# Minibinder substitutions at the bS16 interface

The target is small ribosomal subunit protein bS16 from Ureaplasma parvum serovar 3.

Target sequence: MKILVKIRLTRVGTHKKPFFRIVVMDAKTKANGAYIENLGHYDPVLGQVVLKKEAILAQLQNGAQPSETVKNILSQEGIWKEFIALKDANKKRKAALSKAK

Starting binder: PPEEFERLIAIYEELAERLAEKNAEVGEILRRAVERVKRVGFDLEDAYAFLQHVYEVALERLQ

Here is the predicted structure of the unmutated complex.
Amino acid sequence: MKILVKIRLTRVGTHKKPFFRIVVMDAKTKANGAYIENLGHYDPVLGQVVLKKEAILAQLQNGAQPSETVKNILSQEGIWKEFIALKDANKKRKAALSKAK
Amino acid sequence: PPEEFERLIAIYEELAERLAEKNAEVGEILRRAVERVKRVGFDLEDAYAFLQHVYEVALERLQ
């Protein structure tokens, strides 16, 4: 069974150390609903983005749909380029296997 | 729409300037956030939520 999930920027944080998080959510979950997995955050005081690159790549490979904002963030951080490179490498591998017939 | 995004940016740029008049480091917190929103290209909803949150963080640090 295929579970449709999204990767979203969400307004969560504690009153002591608030930040925005990049999370995996079920596509049917409301904007303020529970998330499945934390993939990173932005700390506004430090001006830093912290991303769990391997987890993000895994979710993208499994078909998670990033929002436009998230896709732009991943592009700025170089992760989107790595995802495309992995996707292209898999495509070439499959094509090479087909030629071996 | 693009017009609404530009108005949002203008509002928060002005808020950042007012914060900077009180404390330069606090103003910079919001100014950096505005520049990130412009550079990254946030959706309007995400831009509003993000900037409002960062502004609240900045106000708290003035205390």

All structures and effects on binding described here are computed predictions, not measurements.

## Helices 2 and 3 against the target's hydrophobic surface

Arg36Phe with Phe50Val gives a predicted gain over the starting binder and becomes the incumbent. Phe36 gives up arginine's hydrogen bond to the target's Gly47 backbone but extends its packing from target Tyr42 to Val49 and Ile73. Val50 keeps target Phe20 and exchanges Tyr42 for Pro44 as the binder shifts. A better nonpolar fit is plausible, though neither substitution can be credited alone.

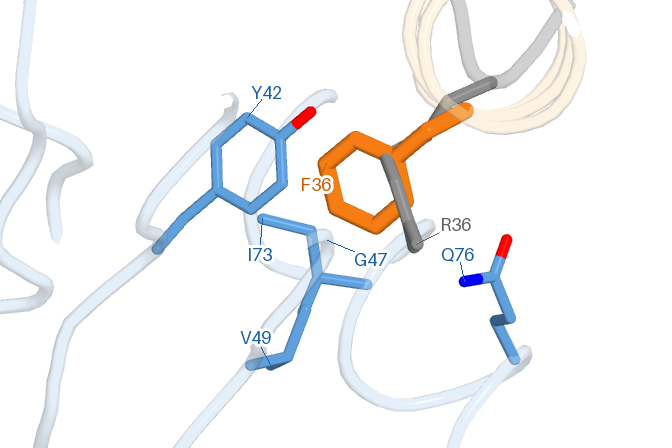
Arg36Phe, with the old side chain gray and the new one orange, beside target Tyr42, Gly47, Val49 and Ile73 in blue. Only one of the repeated predictions is pictured each time, with dashes for its possible hydrogen bonds; the discussion ignores those that don't recur across predictions.

Val40Thr with Val50Tyr is predicted to bind far worse. The valines touch target Thr69 and Ile73, and Phe20 and Pro44, respectively, whereas the variant cannot be placed reliably. Added polarity or bulk may disrupt these contacts.

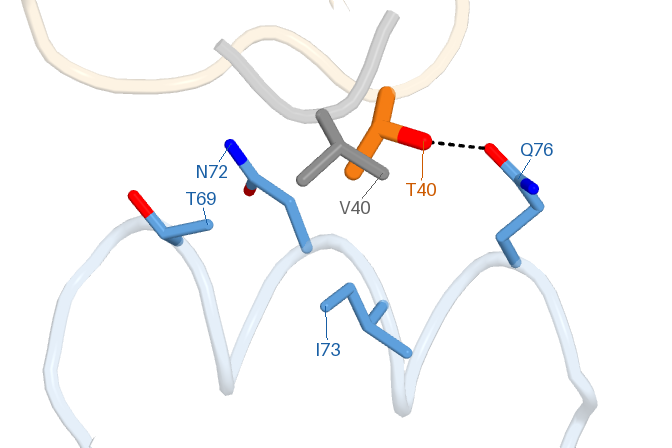
Val40Thr near target Thr69, Asn72, Ile73 and Gln76.

The calculation disfavors Asp46Trp with Val50Phe. Trp46 replaces a salt bridge to target Arg11 with packing against Leu9 and Ala31, while Phe50 trades target Pro44 for Tyr42. The binder moves, perhaps to accommodate two larger rings.

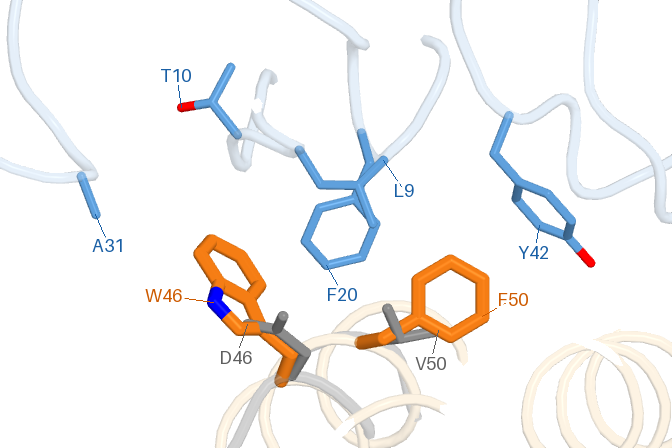
Val50Phe and Asp46Trp near target Leu9, Phe20, Ala31 and Tyr42, with the old binder overlaid on the new pose.

Val40Phe with Glu45Asp brings a predicted loss. Phe40 keeps its backbone hydrogen bond to target Asn72 and reaches Gln76, but binder Phe42 and Val50 lose target Tyr42 and Pro44, respectively. Binder position 45 hardly engages the target in either form, so the bulky ring is the likelier cause.

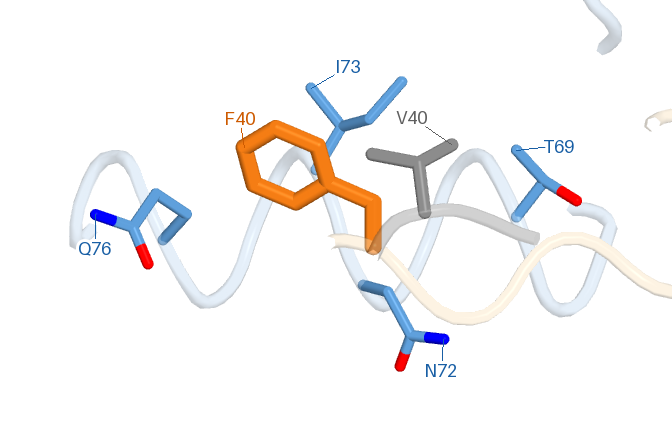
Val40Phe beside target Thr69, Asn72, Ile73 and Gln76.

## Helix 3 near target Arg11 and Lys16

Asp46Gln with His53Tyr is predicted to be harmless but no real improvement, so the incumbent stays. Gln46 exchanges the salt bridge with target Arg11 for a hydrogen bond to the Leu9 backbone. Tyr53, like histidine, bonds to the target's Lys16 backbone and touches Pro18 and Val45, which may explain the similar result.

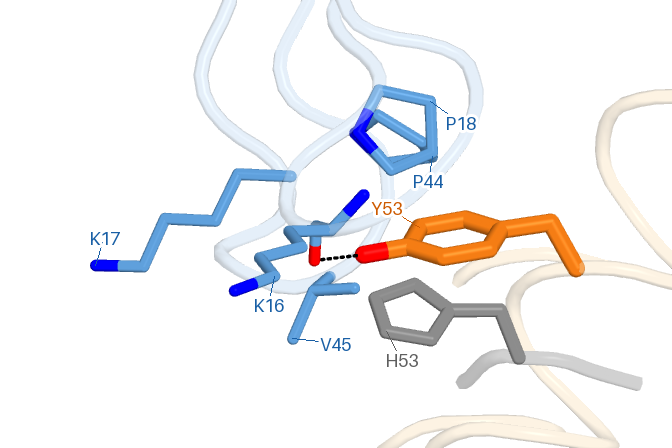
His53Tyr with target Lys16, Lys17, Pro18 and Val45.

Phe42Ser with His53Glu is predicted to be harmful. In the binder's loop, Ser42 hydrogen-bonds to target Asn72 but forfeits the ring's contacts with Leu9, Phe20 and Tyr42. Glu53 leaves the target's Lys16 loop to lie against Phe20 and form a salt bridge with Arg11. The lost hydrophobic packing may outweigh the new charge pair.

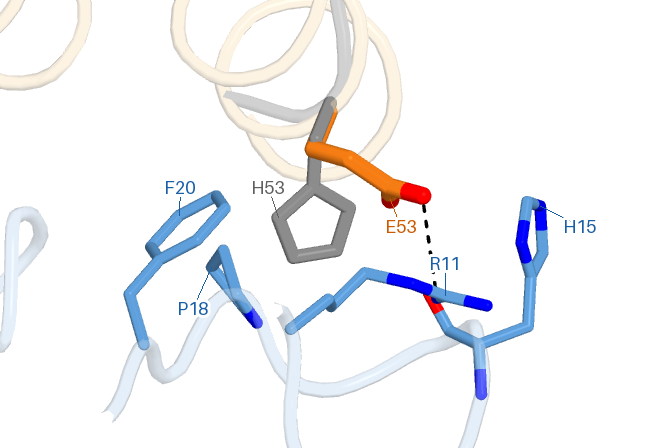
His53Glu near target Arg11, His15, Pro18 and Phe20, with the old binder overlaid on the new pose.

Arg32Leu with His53Glu is favored by the calculation, and both substitutions enter the incumbent. Glu53 again pairs with target Arg11, while Leu32 drops arginine's hydrogen bond to the target's Val45 backbone and finds no lasting partner. In the shifted pose, the backbones of binder Gly41 and Asp43 bond to target Asn72 and Thr69. Since the preceding variant also carries Glu53, the contrast suggests that Phe42Ser drives its loss.

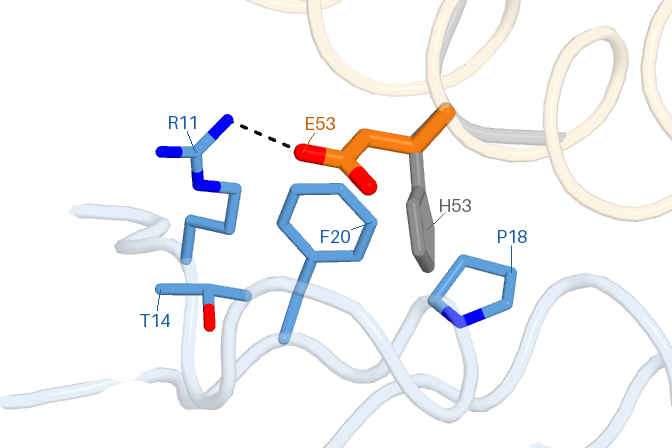
His53Glu near target Arg11, Thr14, Pro18 and Phe20, with the old binder superposed on the new pose.

## The binder's loop and its flanking helices

Combining Val40Tyr and Val50Tyr produces a large predicted loss. In the incumbent, Val40 rests against target Asn72, Ile73 and Gln76, and Val50 against target Phe20, Tyr42 and Pro44. Tyrosines may be too large here, but the modelled complex is too uncertain to show what replaces these contacts.

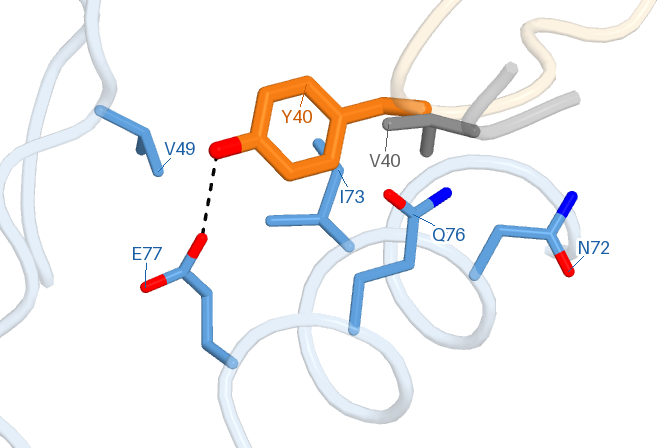
Val40Tyr near target Asn72, Ile73 and Gln76.

Arg39Thr with Gly41Leu is strongly disfavored by the calculation. Arg39 only grazes target Gln76, while Gly41 bonds through its backbone to target Asn72. No dependable arrangement emerges for the variant. Glycine permits backbone angles that other residues resist, and the loop may need them.

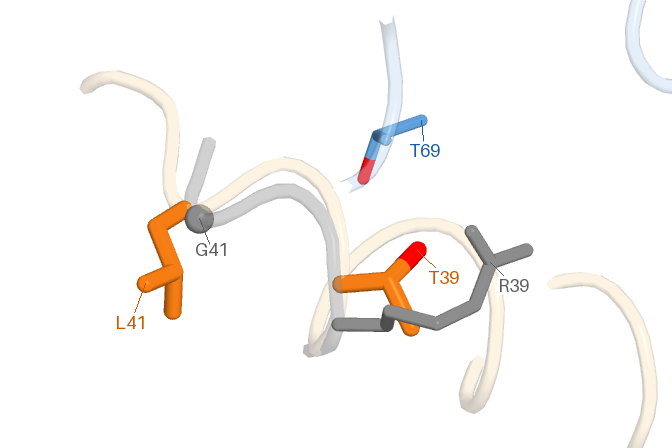
Arg39Thr and Gly41Leu with target Thr69, the old binder overlaid on the new pose.

Gly41Thr with Val50Ile is predicted to bind much worse. Thr41 retains the backbone bond to target Asn72. Ile50 leaves target Tyr42 and Pro44 for Leu9, and binder Phe42 also loses target Tyr42. Loop strain or the extra bulk at position 50 could be responsible.

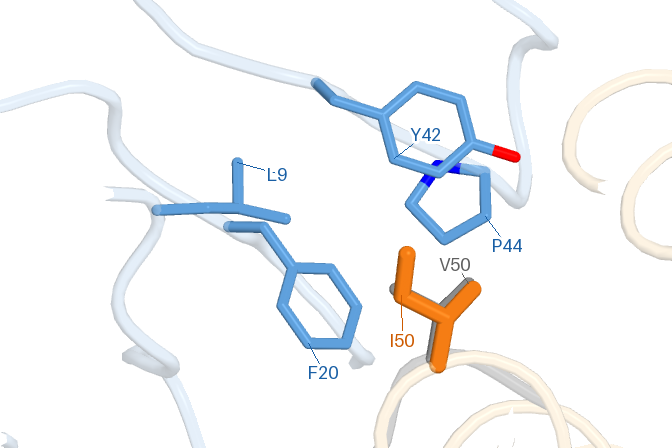
Val50Ile among target Leu9, Phe20, Tyr42 and Pro44.

For Ala33Ser with Asp43Arg, the predicted loss is large. Binder position 33 stays at the fringe of the interface. Asp43 hydrogen-bonds to target Thr69 through both backbone and side chain, whereas Arg43 simply lies against target Glu68. The binder shifts and Val40 loses its bond to target Asn72, suggesting that aspartate helps anchor the loop.

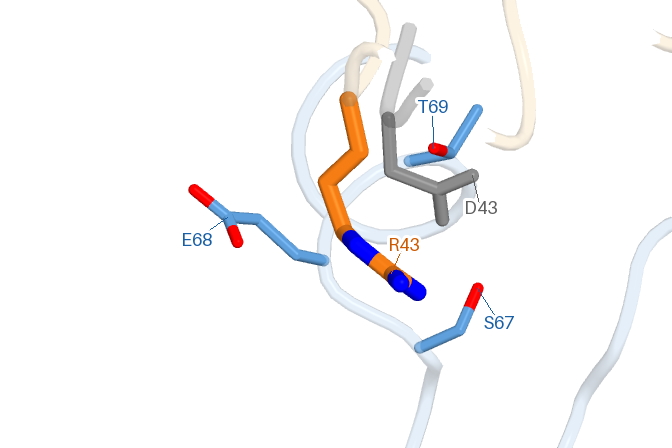
Asp43Arg beside target Ser67, Glu68 and Thr69.

Val40Ala with Val50Phe is predicted to be harmful. Ala40 scarcely reaches target Asn72, Ile73 and Gln76, which valine covers. Phe50 gives up target Phe20 and Pro44 for Leu9 in a shifted pose. One site is probably underfilled and the other crowded.

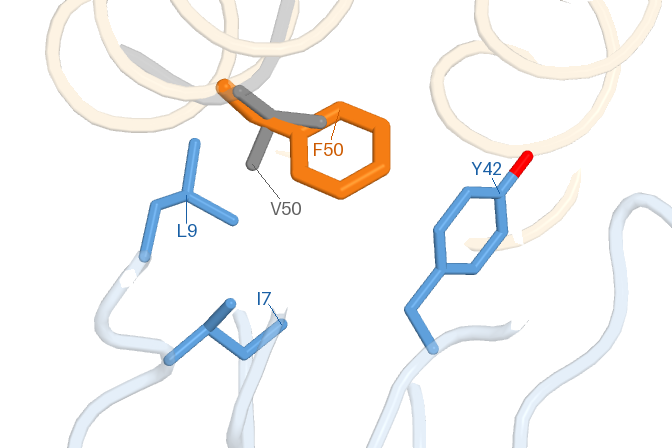
Val50Phe near target Ile7, Leu9 and Tyr42, with the old binder superposed on the new pose.

Val40Leu with Glu53Gln is predicted to bind far worse. Leu40 keeps the backbone bond to target Asn72 but packs only against Gln76, losing Ile73. Gln53 reduces the salt bridge with target Arg11 to a hydrogen bond. Both shape and charge may contribute.

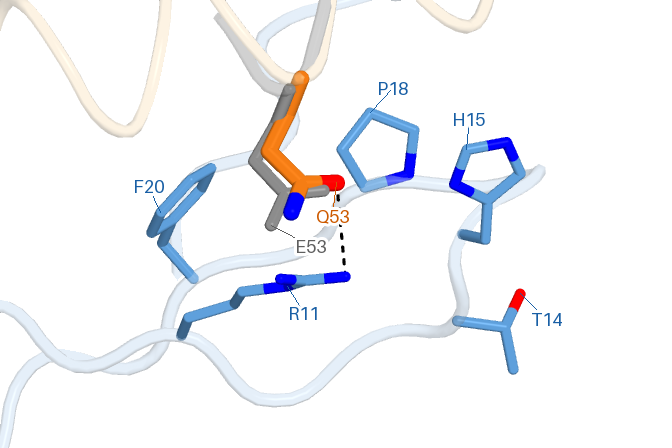
Glu53Gln with target Arg11, Pro18 and Phe20.

Phe36Arg with Val40Ile yields a predicted gain and is carried forward. Arg36 leaves target Tyr42 and Val49 to hydrogen-bond with the Pro44 backbone and touch Gly47. Ile40 preserves valine's contacts with target Asn72, Ile73 and Gln76, perhaps because both side chains branch at the beta carbon. Binder Arg39 also gains a hydrogen bond to target Gln76. The effects of the two substitutions cannot be separated.

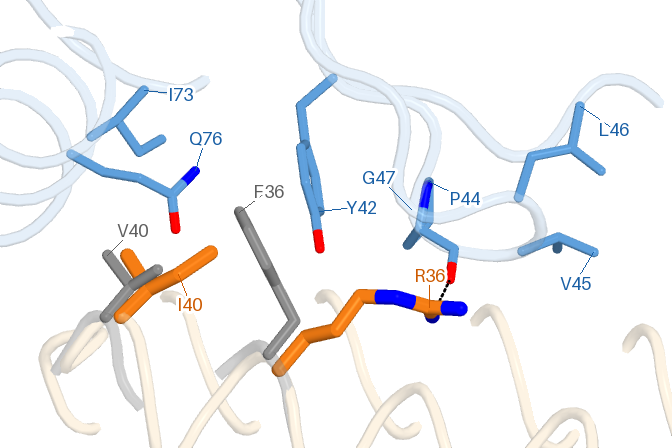
Val40Ile and Phe36Arg with target Tyr42, Pro44, Gly47, Ile73 and Gln76.

## The whole interface

This incumbent is the best design overall and is predicted to bind far better than the start, in a confidently modelled complex. It carries Arg32Leu, Val40Ile, Phe50Val and His53Glu, with position 36 back at arginine.

Final binder: PPEEFERLIAIYEELAERLAEKNAEVGEILRLAVERVKRIGFDLEDAYAVLQEVYEVALERLQ

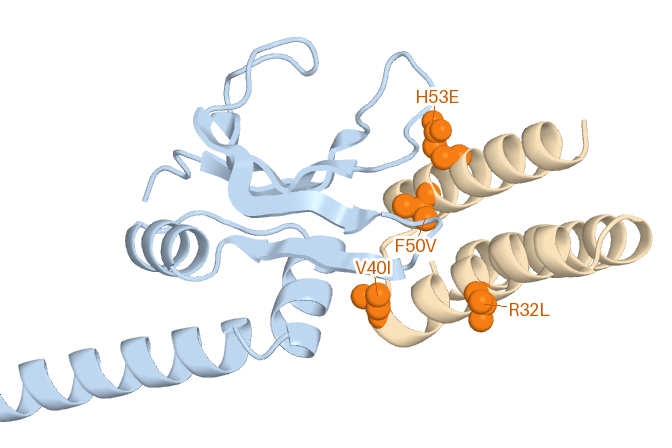
The final complex, with the target pale blue, the binder pale orange and side chains that differ from the start as orange spheres.

On the binder's helix 2, the predictions favor a beta-branched hydrophobic residue, isoleucine or valine, at position 40 against target Asn72, Ile73 and Gln76. Binder position 36 is less settled, as both phenylalanine and arginine appear in gains. In the loop, they favor Gly41 with its backbone bonded to target Asn72, the Phe42 ring against target Tyr42, and Asp43 bonded to target Thr69. On helix 3, they favor a compact valine at position 50 among target Phe20, Tyr42 and Pro44, and glutamate at 53 opposite target Arg11. Binder Asp46 adds a hydrogen bond to target Thr69, though glutamine appears tolerated in an earlier pose.

The predictions argue against aromatic residues at binder position 40, anything larger than valine at 50, neutralizing Glu53, and replacing loop residues 41 to 43. Threonine, alanine and leucine at 40 also appear only in losses. Because every variant carries two substitutions, each of these preferences remains an inference.